The target is a stress-response A/B barrel domain-containing protein from Rhodobacterales.

Target sequence: MILHCVFCNIAPSTADKALADLFDGLSALCDTLNGALSFEAGPNRDFEAKSPDHGHGFIIRFADAAALEEYANDPRHIELGGQLCSLCSGGADGIIVYDLEV

Starting nanobody, numbered sequentially along its chain: QVQLVESGGGMVQPGGSLRLSCAASGFTFSDSFMHWVRRAPGKGPEWVSTIFWFKDLTYYADSVKGRFTISRDNAKNTLYLQMNSLKPEDTALYYCAKLKPGGPYFSIEGYYWGQGTQVTVSS

Predicted complex (target, then binder):
């Protein structure tokens, strides 16, 4: 199992609807991929004050690394990822990714 | 084989309207993001508009917001661009585009393109 954990430094100027539309698109994409087992997204509550710059994120549970690679190469993911970068402070540099084997 | 064929271009006066079409084949159109991109004389490609495969969500470059409308007809495998209130700076060769499987998002080599349709706005 791979947890694909993505945390985003969303720019203050980003409309709430634009972010919600991209997360909804990622959820819809996951529903079409057999190896994408779950999609969860939301704001970072940062209860321990450790990550003030990354106010939103999502986690995808993949069956294995091959499933993650299929997702990563899907044109719909590439499009959504590019648009997500455009909503971030620093573009791609505003995104942190952890791939946890569980 | 992916094919994209643009049509509907022409000459119009400033303030005029045109509707562009893009006939698509060789892929599952209803599962694809689709884009309009334009190339003005002596300039590189400029992104104009995107339509999602999902909920028909649409996005536009600031220069065309409120004037252009992207739409799709999945039953006819056809993408549209309604262009209103046209300006001389809208003069360009207009392409529809689709990202290749695994293609780089920010590179022209990552996309399939049509031959384009010419739009000329002049008095």
């Amino acid at each position: 199992m791979i947890l694909h954990c993505v945390f985003c430094n969303i720019a203050p100027s980003t409309a709430d609807k634009a972010l919600a539309d991209l997360f909804d698109g990622l959820s819809a994409l996951c529903d079409t991929l057999n190896g994408a087992l779950s999609f969860e997204a939301g704001p970072n509550r940062d209860f321990e004050a450790k990550s003030p710059d990354h106010g939103h994120g999502f986690i995808i549970r993949f069956a294995d690394a091959a499933a993650l690679e299929e997702y990563a190469n899907d044109p719909r993911h590439i499009e959504l990822g590019g648009q997500l970068c455009s909503l971030c402070s620093g573009g791609a540099d505003g995104i942190i990714v952890y791939d946890l084997e569980v | 084989q992916v094919q994209l064929v643009e049509s509907g271009g022409g000459m119009v006066q400033p303030g005029g309207s045109l509707r562009l079409s893009c006939a698509a084949s060789g892929f599952t159109f209803s599962d694809s993001f689709m884009h309009w991109v334009r190339r003005a004389p002596g300039k590189g490609p400029e992104w104009v508009s995107t339509i999602f495969w999902f909920k028909d969500l649409t996005y536009y470059a600031d220069s065309v917001k409120g004037r252009f409308t992207i739409s799709r007809d999945n039953a006819k495998n056809t993408l549209y661009l309604q262009m209103n209130s046209l300006k001389p700076e809208d003069t360009a060769l207009y392409y529809c585009a689709k990202l290749k499987p695994g293609g780089p998002y920010f590179s022209i080599e990552g996309y399939y393109w049509g031959q384009g349709t010419q739009v000329t706005v002049s008095s």

All structures and binding outcomes here are computed predictions, not measurements.

## Variant 1: L99Y

What happens when Leu99, in the nanobody's CDR3 loop, becomes tyrosine?

Prediction: Binding is reduced relative to the starting design, which remains the template. Leu99 rests against the target's Pro75, Ile78 and Glu79, whereas the variant cannot be placed reliably. A larger, polar-tipped ring may fit poorly against this helix.

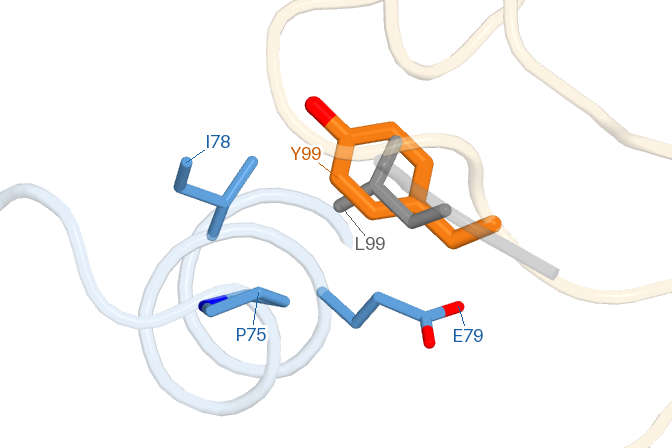
L99Y, with the old side chain in gray, the new one in orange and target Pro75, Ile78 and Glu79 in blue. Only one of the repeated predictions is pictured each time, with dashes for its possible hydrogen bonds; the text goes by what most predictions agree on, which may be fewer bonds.

## Variant 2: F54Y

Does adding a hydroxyl in CDR2, through F54Y, matter?

Prediction: Binding falls sharply. Phe54 lies over target Asp24, Gly25 and Ala28, and with tyrosine no dependable binding position emerges. The small glycine and alanine probably let the ring approach so closely that a hydroxyl is hard to accommodate.

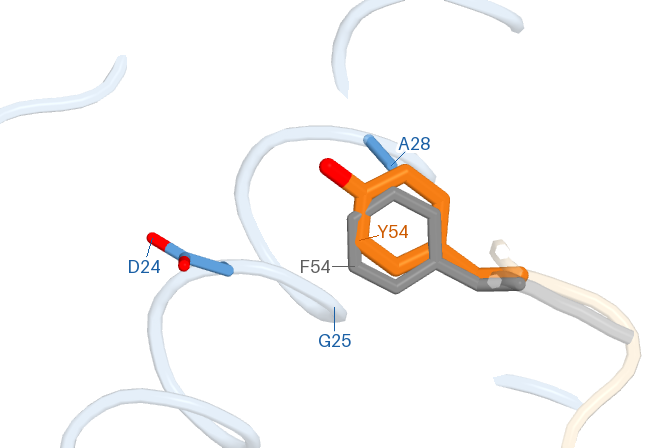
F54Y beside target Asp24, Gly25 and Ala28.

## Variant 3: K55G

What if K55G removes the next CDR2 side chain?

Prediction: The variant is expected to bind far worse. Lys55 only grazes target Asp24, too little contact to explain why the whole placement becomes uncertain. Lost charge attraction or a looser loop could contribute.

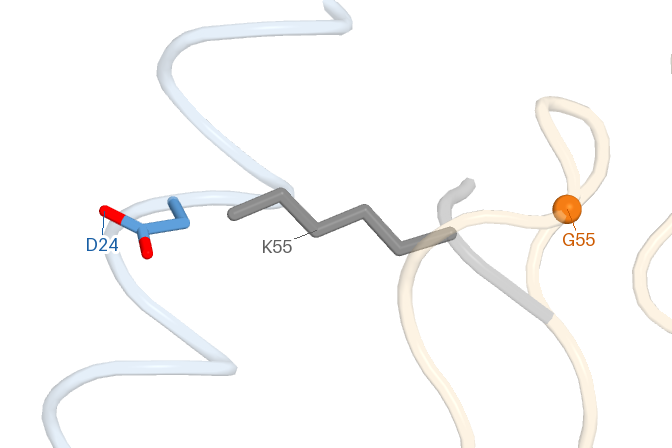
K55G near target Asp24.

## Variant 4: F33I, D56G, L99P

How does the nanobody fare with F33I in CDR1, D56G in CDR2 and L99P in CDR3?

Prediction: There is a large predicted loss, and the complex is poorly defined. In the template, Phe33 meets target Arg76, Glu79 and Leu80, Leu99 touches the same helix, and Asp56 has no consistent partner. Losing the ring or altering either loop's backbone could be responsible.

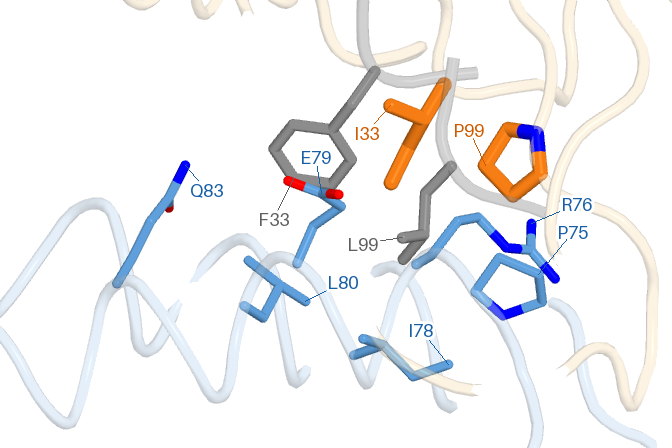
F33I and L99P with target Pro75, Arg76, Ile78, Glu79 and Leu80.

## Variant 5: F33Q, W53M, L99H

What comes of combining F33Q, W53M and L99H?

Prediction: Modelled binding is greatly reduced. Trp53 in CDR2 spans two target helices, touching Gly25, Ala28 and Leu29 on one and Arg76 and Leu80 on the other. The variant gives up this ring, makes two other contacts more polar and has no clear placement. The three effects cannot be separated.

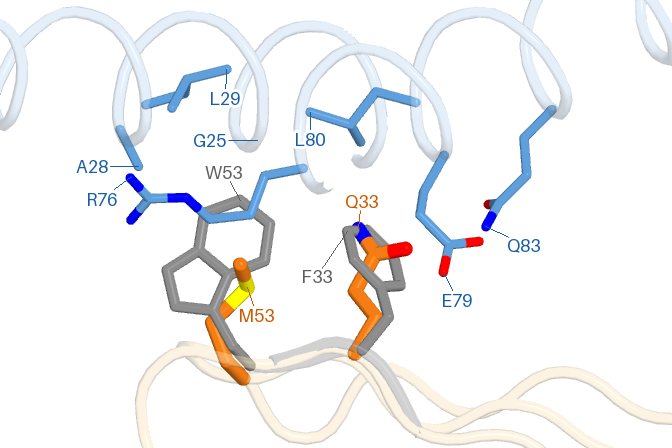
F33Q and W53M overlaid on the template's pose, near target Gly25, Ala28, Arg76, Glu79 and Leu80.

## Variant 6: F33M, H35K, F52K

What do F33M, H35K and F52K do together?

Prediction: They bring a large predicted loss, with no trustworthy arrangement on the target. In the template, His35 hydrogen-bonds to target Glu79, and Phe52 in CDR2 leans on target Leu80 and Gln83. Lysine could in principle pair with the glutamate, but two rings disappear, and charge may sit badly beside the leucine.

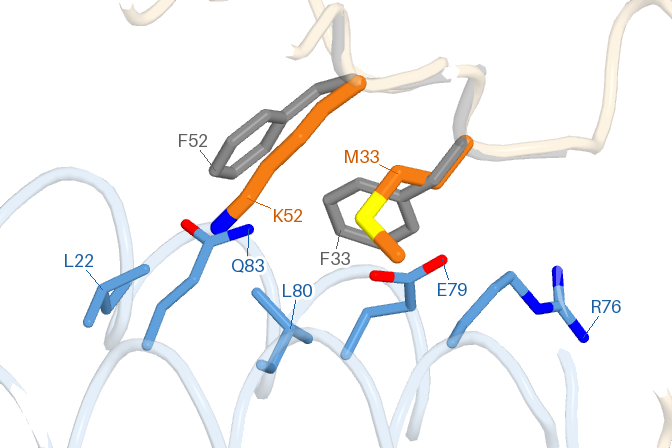
F52K and F33M overlaid on the template's pose, with target Leu22, Arg76, Glu79, Leu80 and Gln83.

## Variant 7: W53Q

How does W53Q fare alone?

Prediction: Computed binding drops steeply. Tryptophan bridges the two target helices, while the glutamine variant finds no convincing position. A smaller, polar side chain probably cannot cover the nonpolar surface around target Leu29 and Leu80.

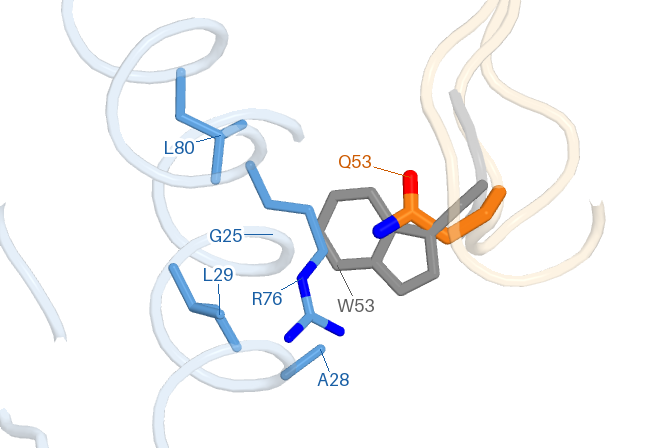
W53Q overlaid on the template's pose, among target Gly25, Ala28, Leu29, Arg76 and Leu80.

## Variant 8: L57I, G103R, Y105G

What follows from L57I in CDR2 with G103R and Y105G in CDR3?

Prediction: This variant is predicted to bind better and becomes the template. Ile57 keeps leucine's contact with target Asp21, and Arg103, like the glycine before it, only brushes target Ile78. Tyr105 covers target Ile78, Glu79 and Gly82, whereas Gly105 just skims Ile78. These contacts do not explain the gain.

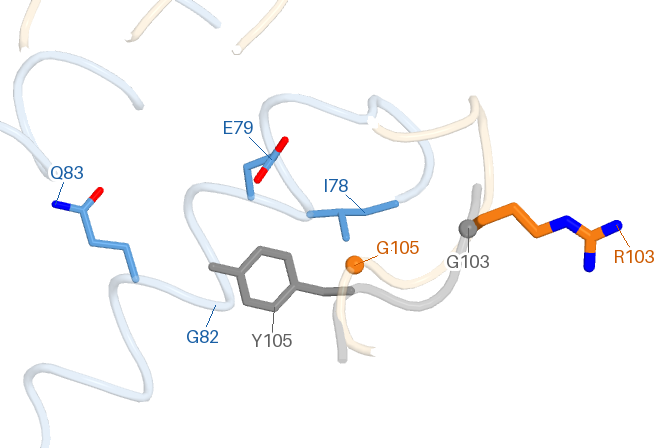
Y105G and G103R with target Ile78, Glu79, Gly82 and Gln83.

## Variant 9: G105Y

What if G105Y puts the tyrosine back?

Prediction: Expected binding is essentially unchanged, so the template keeps Gly105. The ring settles against target Glu79 and Gly82 without evident benefit. This suggests that the preceding gain comes from L57I, G103R or both.

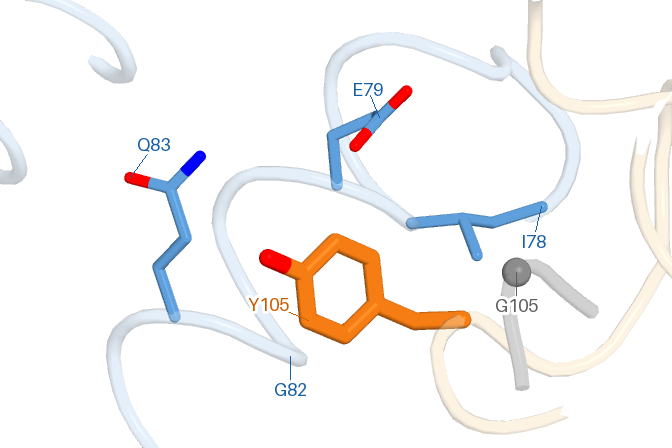
G105Y alongside target Ile78, Glu79, Gly82 and Gln83.

## Variant 10: Y59W, P104G, Y111L

How does the template respond to Y59W in CDR2 plus P104G and Y111L in CDR3?

Prediction: It suffers a large predicted loss, and its placement becomes unclear. Tryptophan lacks the hydroxyl with which Tyr59 can hydrogen-bond to target Asp21. Pro104 and Tyr111 only lightly touch target Ile78 and Glu79, respectively, but may help shape CDR3. Any of the three could matter.

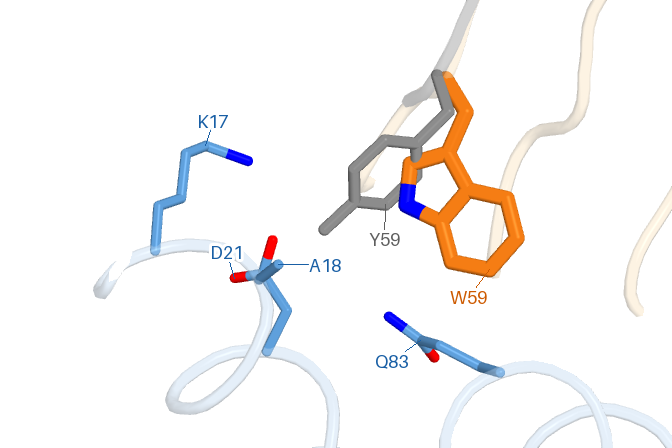
Y59W overlaid on the template's pose, near target Lys17, Ala18, Asp21 and Gln83.

## Variant 11: I57L, L99N, R103G

What happens when L99N accompanies the reversals I57L and R103G?

Prediction: Modelled binding is far worse, with no well-defined complex. Leu57 and Gly103 are both accommodated in the starting design, so suspicion falls on Asn99, which may be too polar for target Pro75 and Ile78. The reversals may also contribute.

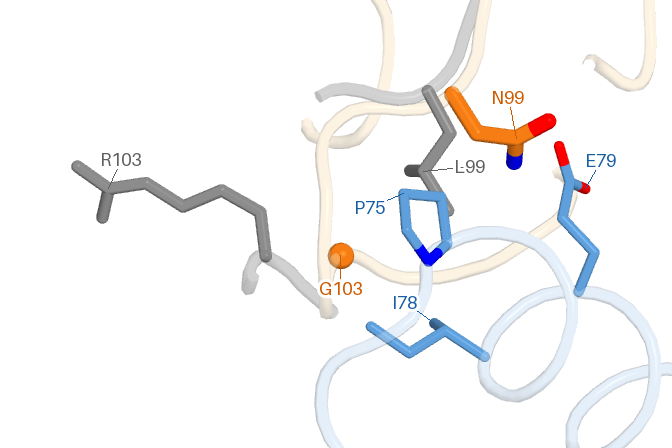
L99N and R103G overlaid on the template's pose, with target Pro75, Ile78 and Glu79.

## Variant 12: K55H

What is the effect of histidine in CDR2, through K55H?

Prediction: A large predicted loss results. In this template Lys55 forms a salt bridge with target Asp24, and the variant cannot be positioned with confidence. Histidine is shorter and mostly neutral, so this result and K55G both suggest a role for positive charge.

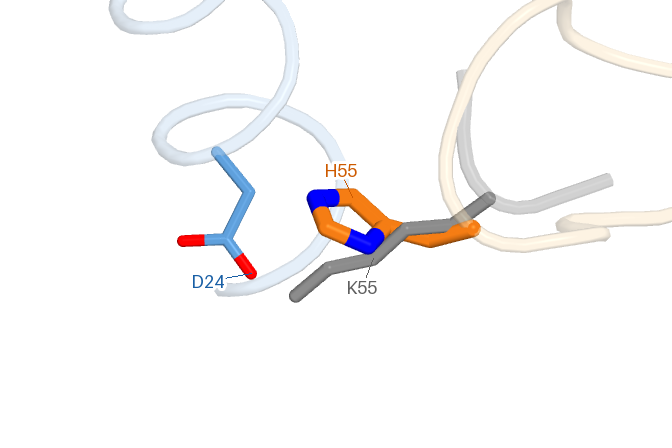
K55H overlaid on the template's pose, beside target Asp24.

## Variant 13: F33P, Y59I, Y111T

Where do F33P, Y59I and Y111T, one in each loop, leave the design?

Prediction: It is expected to bind much worse, and its new contacts are uncertain. It lacks the ring that meets target Arg76, Glu79 and Leu80, the tyrosine that bonds to Asp21 and the one that grazes Glu79. Proline may also distort CDR1, but no single cause is isolated.

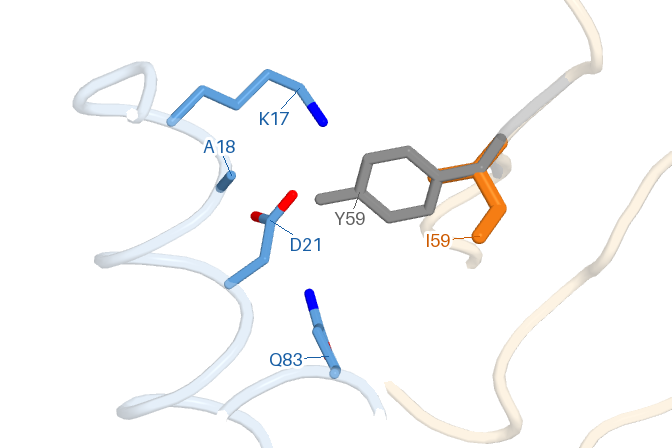
Y59I overlaid on the template's pose, with target Lys17, Ala18, Asp21 and Gln83.

## Variant 14: F52W

What does enlarging a CDR2 ring with F52W do?

Prediction: Computed binding is improved, and Trp52 joins the template. In the preceding template Phe52 rests only on target Gln83, while tryptophan also reaches Asp21, Leu22 and Leu80. The broader ring appears to fill space between the two helices.

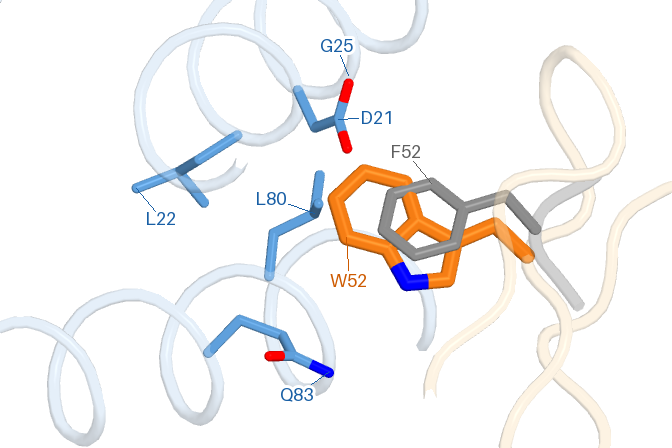
F52W among target Asp21, Leu22, Gly25, Leu80 and Gln83.

## Variant 15: R103G, G105Y, F106M

What if CDR3 takes R103G, G105Y and F106M together?

Prediction: The result is a predicted gain, and all three changes carry forward. Removing Arg103 costs a salt bridge to target Glu69 and a hydrogen bond to Asn73, both present in the preceding template. Met106 also lacks Phe106's contacts with target Ile78 and Gly82.

In exchange, Tyr105 covers target Ile78, Glu79 and Gly82. The nanobody's unchanged Pro101 now meets target Pro75, and its Gly102 forms a backbone-to-backbone hydrogen bond with target Asn73. The loop may sit better as a whole, though no one change can take the credit.

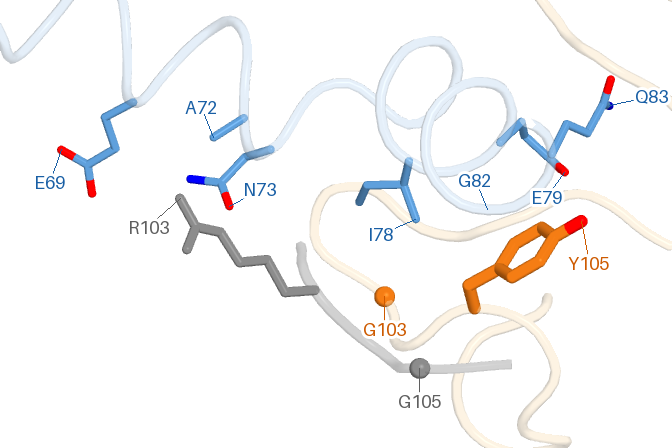
G105Y and R103G with target Glu69, Asn73, Ile78, Glu79 and Gly82.

## Variant 16: Y59R, K100R, Y105G

How do Y59R, K100R and Y105G affect the design?

Prediction: Modelled binding stays about level, and the template is kept. Arg59 trades the hydrogen bond to target Asp21 for glancing contact with Ala18 and Gln83. Arg100 loses a faint touch on target Pro75, Gly105 has no regular partner, and the bond from Gly102 to target Asn73 disappears. The contacts leave unexplained why this costs so little.

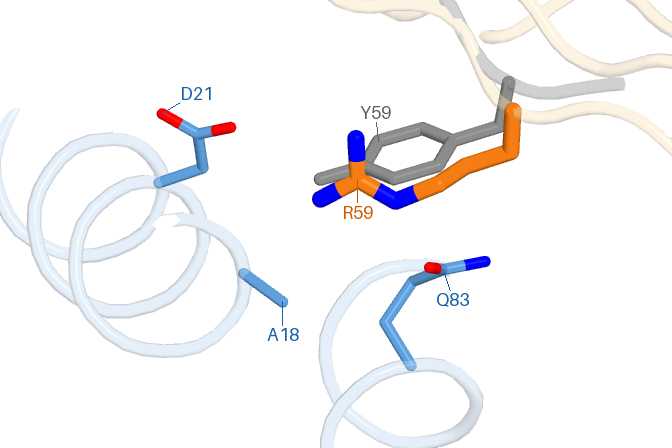
Y59R near target Ala18, Asp21 and Gln83.

## Variant 17: W52F, K55G, M106G

What results from W52F together with K55G and M106G?

Prediction: Expected binding is much reduced, with no secure placement. W52F shrinks the ring that spans both target helices, and K55G repeats an earlier unfavorable change. Neither Lys55 nor Met106 consistently touches the target in this template, so the glycines may act through loop flexibility or, at position 55, longer-range charge effects.

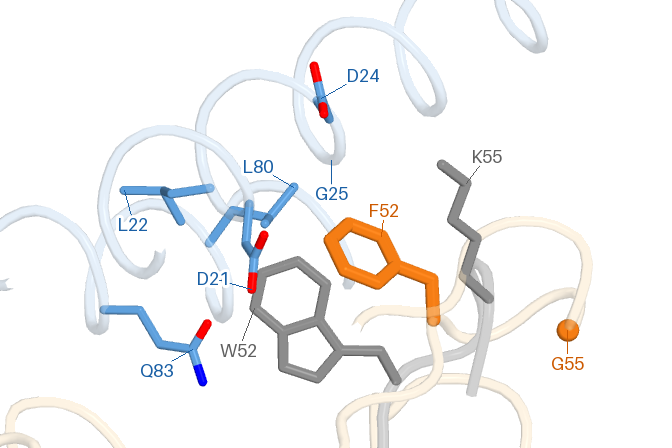
W52F and K55G with target Asp21, Leu22, Asp24, Gly25, Leu80 and Gln83.

## Variant 18: W52G, W53Q, L99W

What happens when W52G, W53Q and L99W shift bulk from CDR2 to CDR3?

Prediction: The predicted loss is large, and no reliable complex emerges. Both tryptophans that bridge the target's helices are gone, and Trp99 may crowd target Pro75, Ile78 and Glu79. W53Q is already very costly alone, so the share of the other changes is unknown.

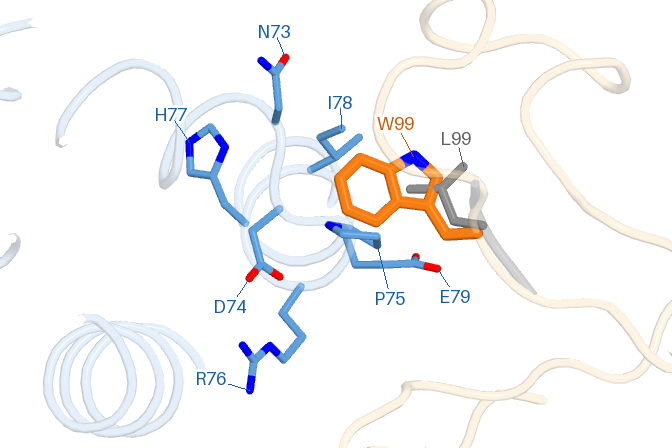
L99W overlaid on the template's pose, near target Pro75, Arg76, Ile78 and Glu79.

## The resulting design

Variant 15 is the best overall. It differs from the start by F52W, L57I and F106M and is predicted to bind far better, with moderate confidence in its modelled interface.

Final sequence: QVQLVESGGGMVQPGGSLRLSCAASGFTFSDSFMHWVRRAPGKGPEWVSTIWWFKDITYYADSVKGRFTISRDNAKNTLYLQMNSLKPEDTALYYCAKLKPGGPYMSIEGYYWGQGTQVTVSS

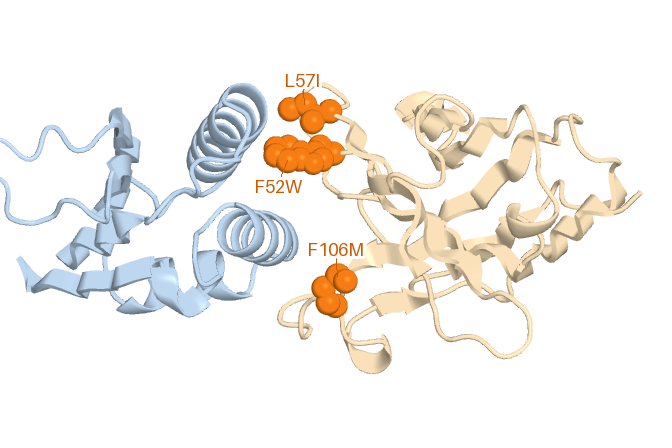
The final complex, with the target in pale blue, the nanobody in pale orange and side chains that differ from the start as orange spheres.

## What this target wants

The predictions favor an aromatic surface laid across two target helices, one bearing Asp21 to Leu29 and the other Pro75 to Gln83. On the nanobody, Trp52 and Trp53 bridge them, Phe54 covers target Gly25 and Ala28, and Phe33 meets target Arg76, Glu79 and Leu80. Position 99 appears to suit a medium-sized nonpolar side chain such as leucine.

Around this core, the predictions favor lysine at 55, near target Asp24. The best design also keeps Ile57 against target Asp21 and hydrogen bonds from His35 to target Glu79 and Tyr59 to target Asp21, though none of these positions is tested alone. Nanobody positions 103, 105 and 106 are more forgiving and are best judged together.

The changes to avoid, by these predictions, are shrinking the rings at 52 or 53, adding a hydroxyl at 54, replacing Lys55 with glycine or histidine, and putting a bulky or polar residue at 99. Every combination that replaces Phe33 is also predicted to bind far worse.